A binder for this site on a gamma-glutamylcyclotransferase from unclassified Zobellviridae faces a mixed surface. Aromatic rings and aliphatic side chains lie beside acidic and polar groups, which are costly to bury without a partner.

Target sequence: MHKLIAVYGSLREGLHNHCVLNGAEKVGNTIIKGWDMFSLGGFPYVLKGEGDVVIEVYKVDNSDTLEDLDCLEGYPTFYDRVDDLDTEFGKASMYFMHNHYTVGNPAVESGDWFDYTTNGGR

Starting sequence of the 69-residue helical minibinder: SEEEEQEEENKRKAEYAISMLEKLLVKYKGSKKAKRIKRMLKEAKALAASGKFLQLIVEYLVFMHNLYQ

Modelled complex:
């Protein structure tokens, strides 16, 4: 039994928390609609909105990995999780926030955290 | 009021963060991470004592997202 996990931030391939996925198989990249991305400095969050978000989707079949993801995100206390996100790869789970914790967090207008972190905060 | 409800929620989240740091300290006992967790826990307790719950939450989130580096 496996779960599809959609990631958009520090868990993406090449970014510093990717190892928490513990070698899970990458299924693909895609773009989802209806979410707005913001920066908390070294990592992002998304809220329900009208924007596009670039995601990577991973097949996670290890309960310890799922527990580690929940721990990283502080689910359900800090990030919440949608478990029925429609993607071209199937239904996926994705962590998100309901609100901002600090005023003036920069918007990541492209919805692409990898590009944002490699392109000087744009 | 809405502001009072948000502050109470922030306090509860800050207390959760402290409890999680205490659990992590046990989990990572004897590792290099233990020193970083202990430092964060000390700072979190000081922030909570000063009523700076929102700052505690943000610092906790930053800490957790850097723990695996």
């Amino acid at each position: 039994m496996h779960k599809l996990i959609a990631v958009y931030g520090s868990l993406r391939e090449g970014l510093h928390n990717h190892c928490v996925l513990n070698g899970a198989e990458k299924v693909g990249n895609t773009i989802i609609k209806g979410w707005d991305m913001f920066s908390l400095g070294g990592f992002p969050y998304v809220l329900k909105g009208e924007g596009d978000v670039v995601i990577e989707v991973y097949k996670v079949d290890n309960s310890d990995t799922l527990e580690d993801l929940d721990c990283l995100e502080g689910y359900p206390t800090f990030y919440d999780r949608v478990d029925d996100l429609d993607t071209e790869f199937g239904k996926a789970s994705m962590y998100f926030m309901h609100n901002h914790y600090t005023v003036g967090n920069p918007a990541v207008e492209s919805g692409d955290w990898f590009d944002y972190t490699t392109n000087g905060g744009r | 009021s809405e502001e009072e409800e948000q502050e109470e929620e922030n306090k509860r989240k800050a207390e959760y963060a402290i409890s999680m740091l205490e659990k992590l300290l046990v989990k990572y006992k004897g590792s290099k991470k233990a020193k970083r967790i202990k430092r964060m826990l000390k700072e979190a307790k000081a922030l909570a004592a000063s009523g700076k719950f929102l700052q505690l939450i943000v610092e906790y989130l930053v800490f957790m997202h850097n723990l695996y580096q």

All structures and binding outcomes here are computed, not measured. Each candidate alters the parent sequence, the best design so far. Changed residues belong to the binder, and their contact partners to the target.

## Candidate 1: Y60H, H65K

In helix 3, Tyr60 rests on the target's Phe78, while His65 touches Phe43 and Leu72 and hydrogen-bonds to Glu73. The modelled interaction gets stronger, and both changes are kept. His60 still meets Phe78, and Lys65 lies against Phe43 and Tyr79, forming a salt bridge with Glu73. Lysine plausibly suits an acid flanked by rings, though its effect is not isolated.

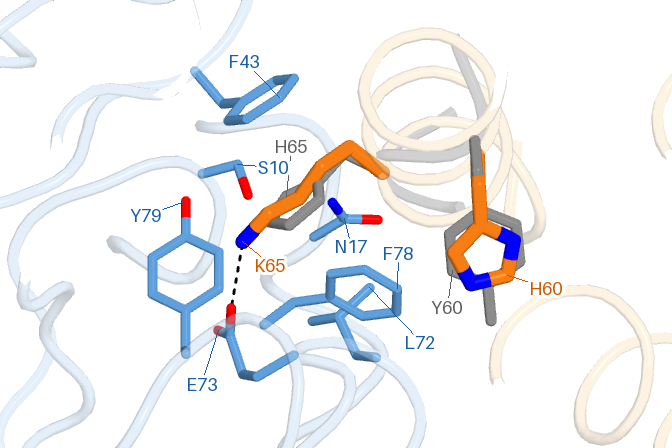
H65K and Y60H, old side chains gray and new ones orange, with target Phe43, Glu73, Phe78 and Tyr79 in blue. In every panel, a dashed line is a polar contact in that particular model; only those that persist from model to model count as bonds in the text.

## Candidate 2: V58L, V62A

Val58 only grazes the target's Tyr101 and Thr102, as Val62 does Phe43. This pair strengthens the modelled interaction and carries forward. Leu58 now also brushes Leu40, but both positions remain marginal, so the contacts do not explain the gain.

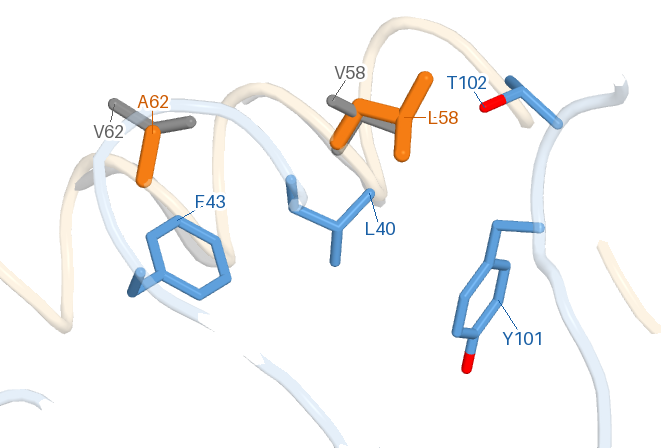
V58L and V62A beside target Leu40, Phe43, Tyr101 and Thr102.

## Candidate 3: A17M, Q69R

Ala17 in helix 1 touches the target's Phe78, and the terminal Gln69 touches its His16. The modelled interaction becomes far weaker, so the parent sequence stands. Arg69 adds a hydrogen bond to His16 and Met17 contacts Phe78, but the binder's Lys13 and Tyr16 lose that ring. Methionine may crowd them away.

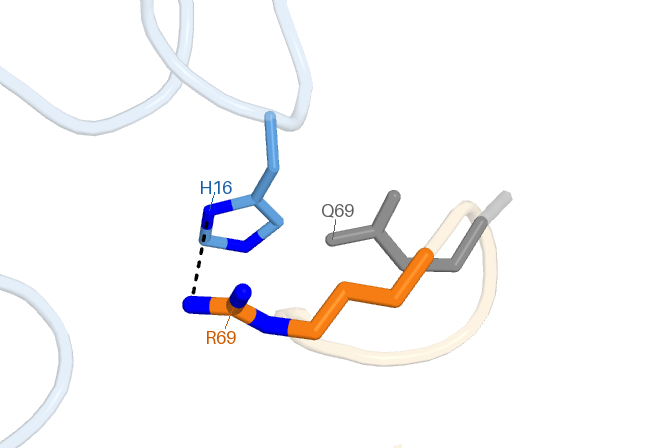
Q69R next to target His16.

## Candidate 4: M20Q, M64N

Met20 in helix 1 and Met64 in helix 3 both lean on the target's Cys71. With two amides instead, the modelled interaction is much weaker, and the candidate is dropped. Gln20 has no steady partner, and Asn64 merely skims Cys71, Leu72 and Gly74. The combined loss of nonpolar cover is a likely cause.

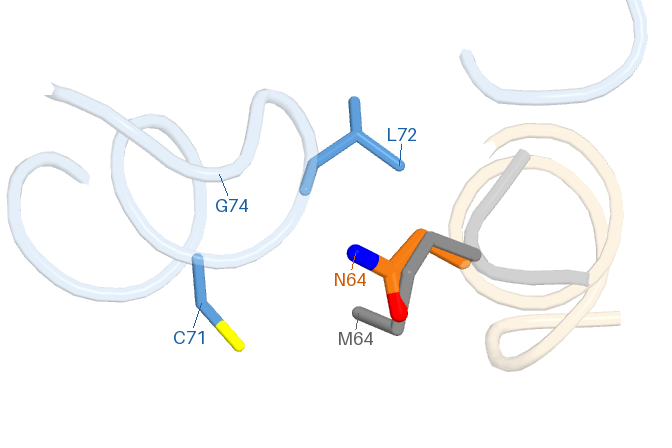
M64N near target Cys71, Leu72 and Gly74.

## Candidate 5: Y16E, L61M, M64N

Tyr16 lies on the target's Thr77 and Phe78, Leu61 on Phe43, Phe78 and Met97, and Met64 on Cys71. A stronger modelled interaction makes this the new parent sequence. Glu16 hydrogen-bonds to Thr77, flexible Met61 additionally reaches Tyr101, and Asn64 bonds to the Cys71 backbone. The binder's Met20 gains Thr77 and Phe78. M64N is tolerated here, which hints that M20Q hurt candidate 4.

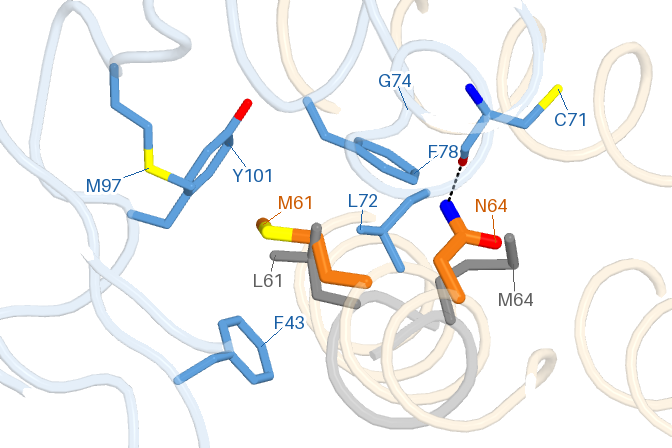
L61M and M64N among target Phe43, Cys71, Phe78, Met97 and Tyr101.

## Candidate 6: N10M, M20E, L58M

Asn10 and Leu58 lightly touch the target's Tyr101, while Met20 covers Gly74, Thr77 and Phe78. The modelled interaction weakens sharply, and nothing is kept. Both new methionines settle against Tyr101, but Glu20 offers only a hydrogen bond to Thr77. Trading nonpolar packing for a charge probably outweighs the added contacts.

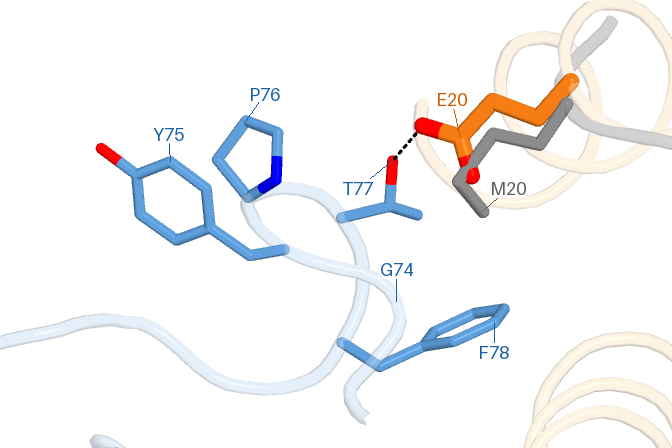
M20E along the target loop from Gly74 to Phe78.

## Candidate 7: N10V, A17M

Asn10 sits at the fringe of the target's Tyr101, and Ala17 against Phe78. The result is a far weaker modelled interaction, leaving the parent sequence unchanged. Val10 finds no stable contact. Met17 meets Thr77 and Phe78, while the binder's Met20 and Ile57 lose Phe78. Crowding again seems likely, although A17M is not tested alone.

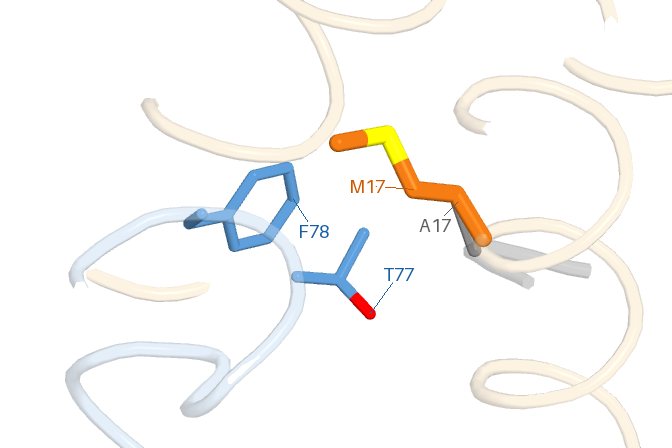
A17M beside target Thr77 and Phe78.

## Candidate 8: K27L, K65Q

Both lysines form salt bridges, Lys27 with the target's Glu67 and Asp68, and Lys65 with Glu73. The modelled interaction gets weaker, so the lysines stay. Leu27 makes no lasting contact, and Gln65 hydrogen-bonds to the target's Ser10 and Asn17. Neutral bonds apparently fail to replace the lost charge pairs.

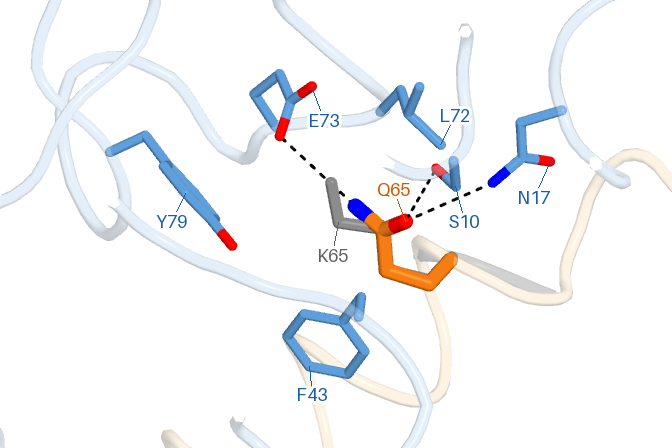
K65Q with target Ser10, Asn17, Phe43 and Glu73.

## Candidate 9: K13W, L54W

Lys13 in helix 1 hydrogen-bonds to the target's Thr77 backbone and to Tyr101, which Leu54 also touches. The tryptophans weaken the modelled interaction greatly and are discarded. Trp13 lies on Thr77 and His98 without those bonds, Trp54 scarcely reaches Tyr101, and the binder's Glu16 loses its bond to Thr77. The large rings may fit this loop poorly.

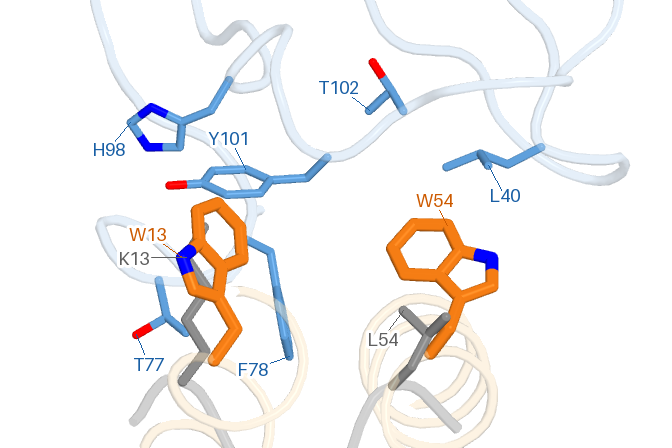
K13W and L54W near target Thr77, His98 and Tyr101.

## Candidate 10: L58T, K65L

Leu58 brushes the target's Tyr101 and Thr102, while Lys65 runs past Phe43, Leu72 and Tyr79 to Glu73. Here the modelled interaction is far weaker, and the parent sequence is retained. The binder cannot be placed reliably, so new contacts are unknown. Losing the partner for Glu73 is a plausible cause.

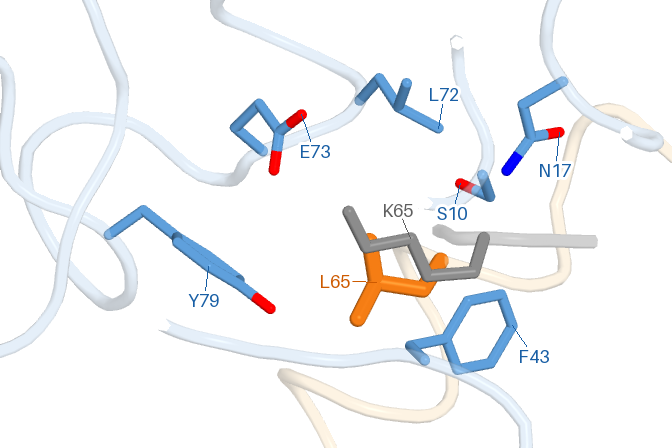
K65L with target Phe43, Leu72, Glu73 and Tyr79.

## Candidate 11: K13L, K27E

Lys13 links the target's Thr77 and Tyr101, and Lys27 pairs with Glu67 and Asp68. A much weaker modelled interaction rules this candidate out. Its position on the target is uncertain, but leucine cannot make lysine's side-chain hydrogen bonds, and Glu27 would be expected to repel the acids.

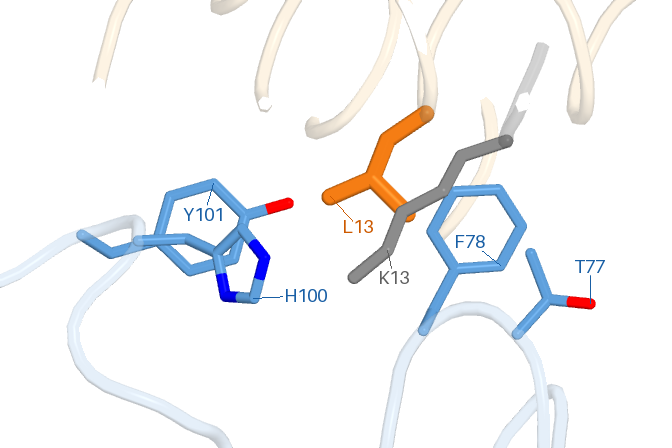
K13L with target Thr77, Phe78, His100 and Tyr101.

## Candidate 12: L54M, Y68D

Leu54 contacts the target's Tyr101, and Tyr68 in the binder's tail covers target Val20 and Leu72. The modelled interaction weakens, and neither change is adopted. Met54 holds Tyr101 and adds Thr102, whereas Asp68 hardly reaches Val20. A short carboxylate is probably a poor cover for this nonpolar patch.

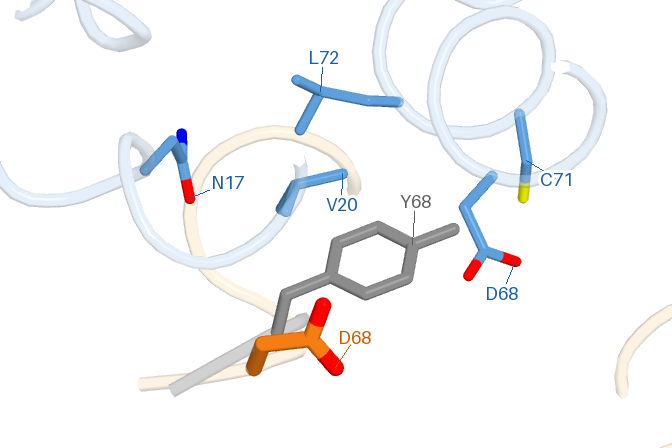
Y68D near target Val20 and Leu72.

## Candidate 13: K13R, E16R

Lys13 and Glu16 both hydrogen-bond to the target's Thr77. With arginines, the modelled interaction gets far weaker, so the parent sequence holds. Arg13 keeps the bonds to Thr77 and Tyr101 and adds His100, but Arg16 only grazes Thr77, and the binder's Met20 loses Phe78. Neighbouring positive charges may unsettle the helix against this loop.

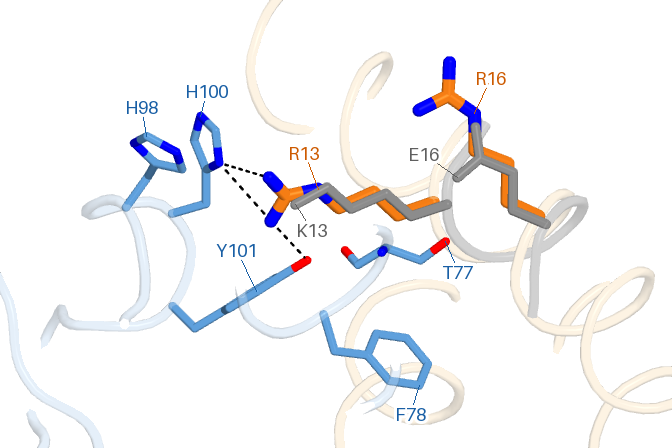
K13R and E16R beside target Thr77, His100 and Tyr101.

## Candidate 14: E16N, L58R, H60P

Glu16 bonds to the target's Thr77, Leu58 skims Tyr101 and Thr102, and His60 rests on Phe78. These changes leave the modelled interaction much weaker and are set aside. No dependable binding arrangement emerges. Proline lacks a backbone amide hydrogen and may disrupt helix 3, though the other changes could contribute.

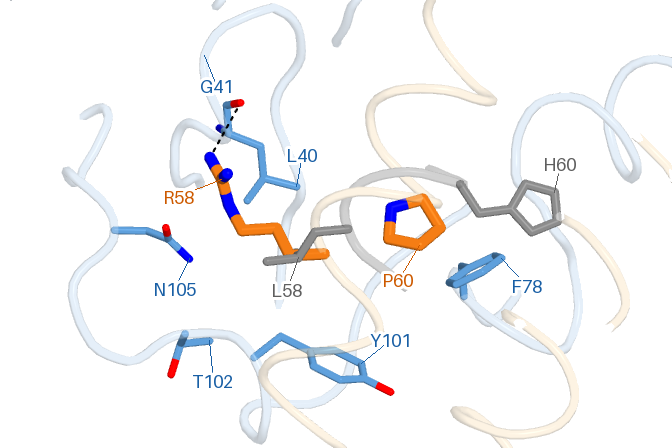
L58R and H60P with target Leu40, Phe78, Tyr101 and Thr102.

## Candidate 15: E16V, M20F, A62P

Glu16 bonds to the target's Thr77, Met20 spans Gly74, Thr77 and Phe78, and Ala62 just reaches Phe43. The modelled interaction is far weaker than that of the parent sequence, which remains. Without a trustworthy pose, a lost hydrogen bond, a rigid ring and a mid-helix proline are all possible causes.

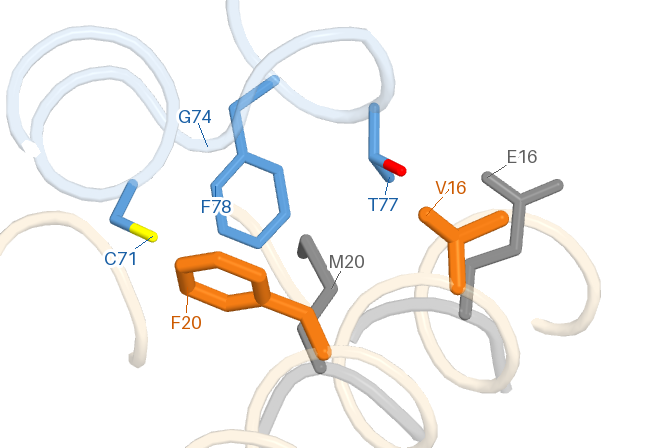
M20F and E16V, laid onto the parent sequence's pose, with target Cys71, Gly74, Thr77 and Phe78.

## Candidate 16: E9Y, A17G

In helix 1, Glu9 has no steady partner, and Ala17 touches the target's Phe78. The modelled interaction grows stronger, and both changes are kept. Tyr9 lies against Asn99 and Tyr101, which the binder's Gln6 now also engages, while Gly17 makes only faint contact. The wider footprint may outweigh losses elsewhere, including Lys13's bond to Tyr101 and Lys27's bridge to Asp68. Neither change can be credited alone.

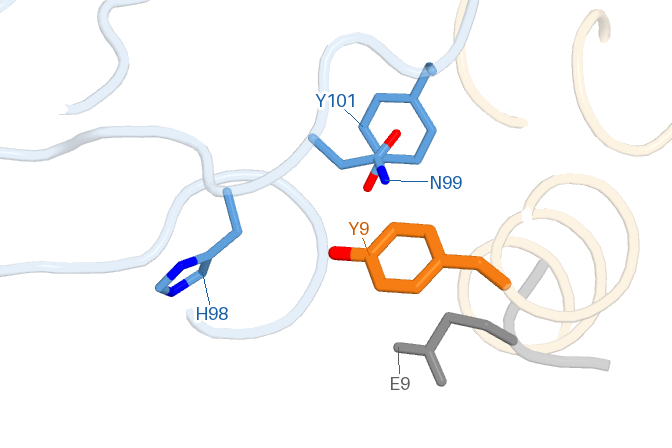
E9Y beside target His98, Asn99 and Tyr101.

## What this target wants

Candidate 16 is the best design overall, with a confidently predicted interface and a far stronger modelled interaction than the start. It carries E9Y, Y16E, A17G, V58L, Y60H, L61M, V62A, M64N and H65K.

Final sequence: SEEEEQEEYNKRKAEEGISMLEKLLVKYKGSKKAKRIKRMLKEAKALAASGKFLQLILEHMAFNKNLYQ

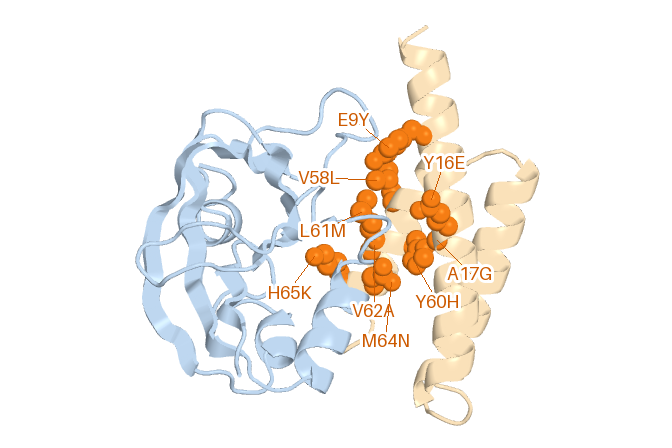
The final complex, target pale blue and binder pale orange, with side chains that differ from the start as orange spheres.

Since changes always come in groups, preferences at single positions are inferences. The predictions favor a largely nonpolar centre, with binder Leu54, Ile57, His60 and Met61 covering the target's Phe43, Phe78 and Tyr101. They favor lysines at binder positions 65 and 27, facing target Glu73 and Glu67. Along the target loop around Thr77, they prefer hydrogen bonds from Lys13 and Glu16, a small residue at 17 and flexible, nonpolar Met20. Aromatic binder residues suit the edges, with Tyr9 on Asn99 and Tyr101, and Tyr68 on Val20 and Leu72.

The predictions disfavor candidates that replace the binder's Lys13, Lys27 or Lys65, add bulk at 17, put a polar or aromatic residue at 20 or an acid at 68, or place proline in helix 3.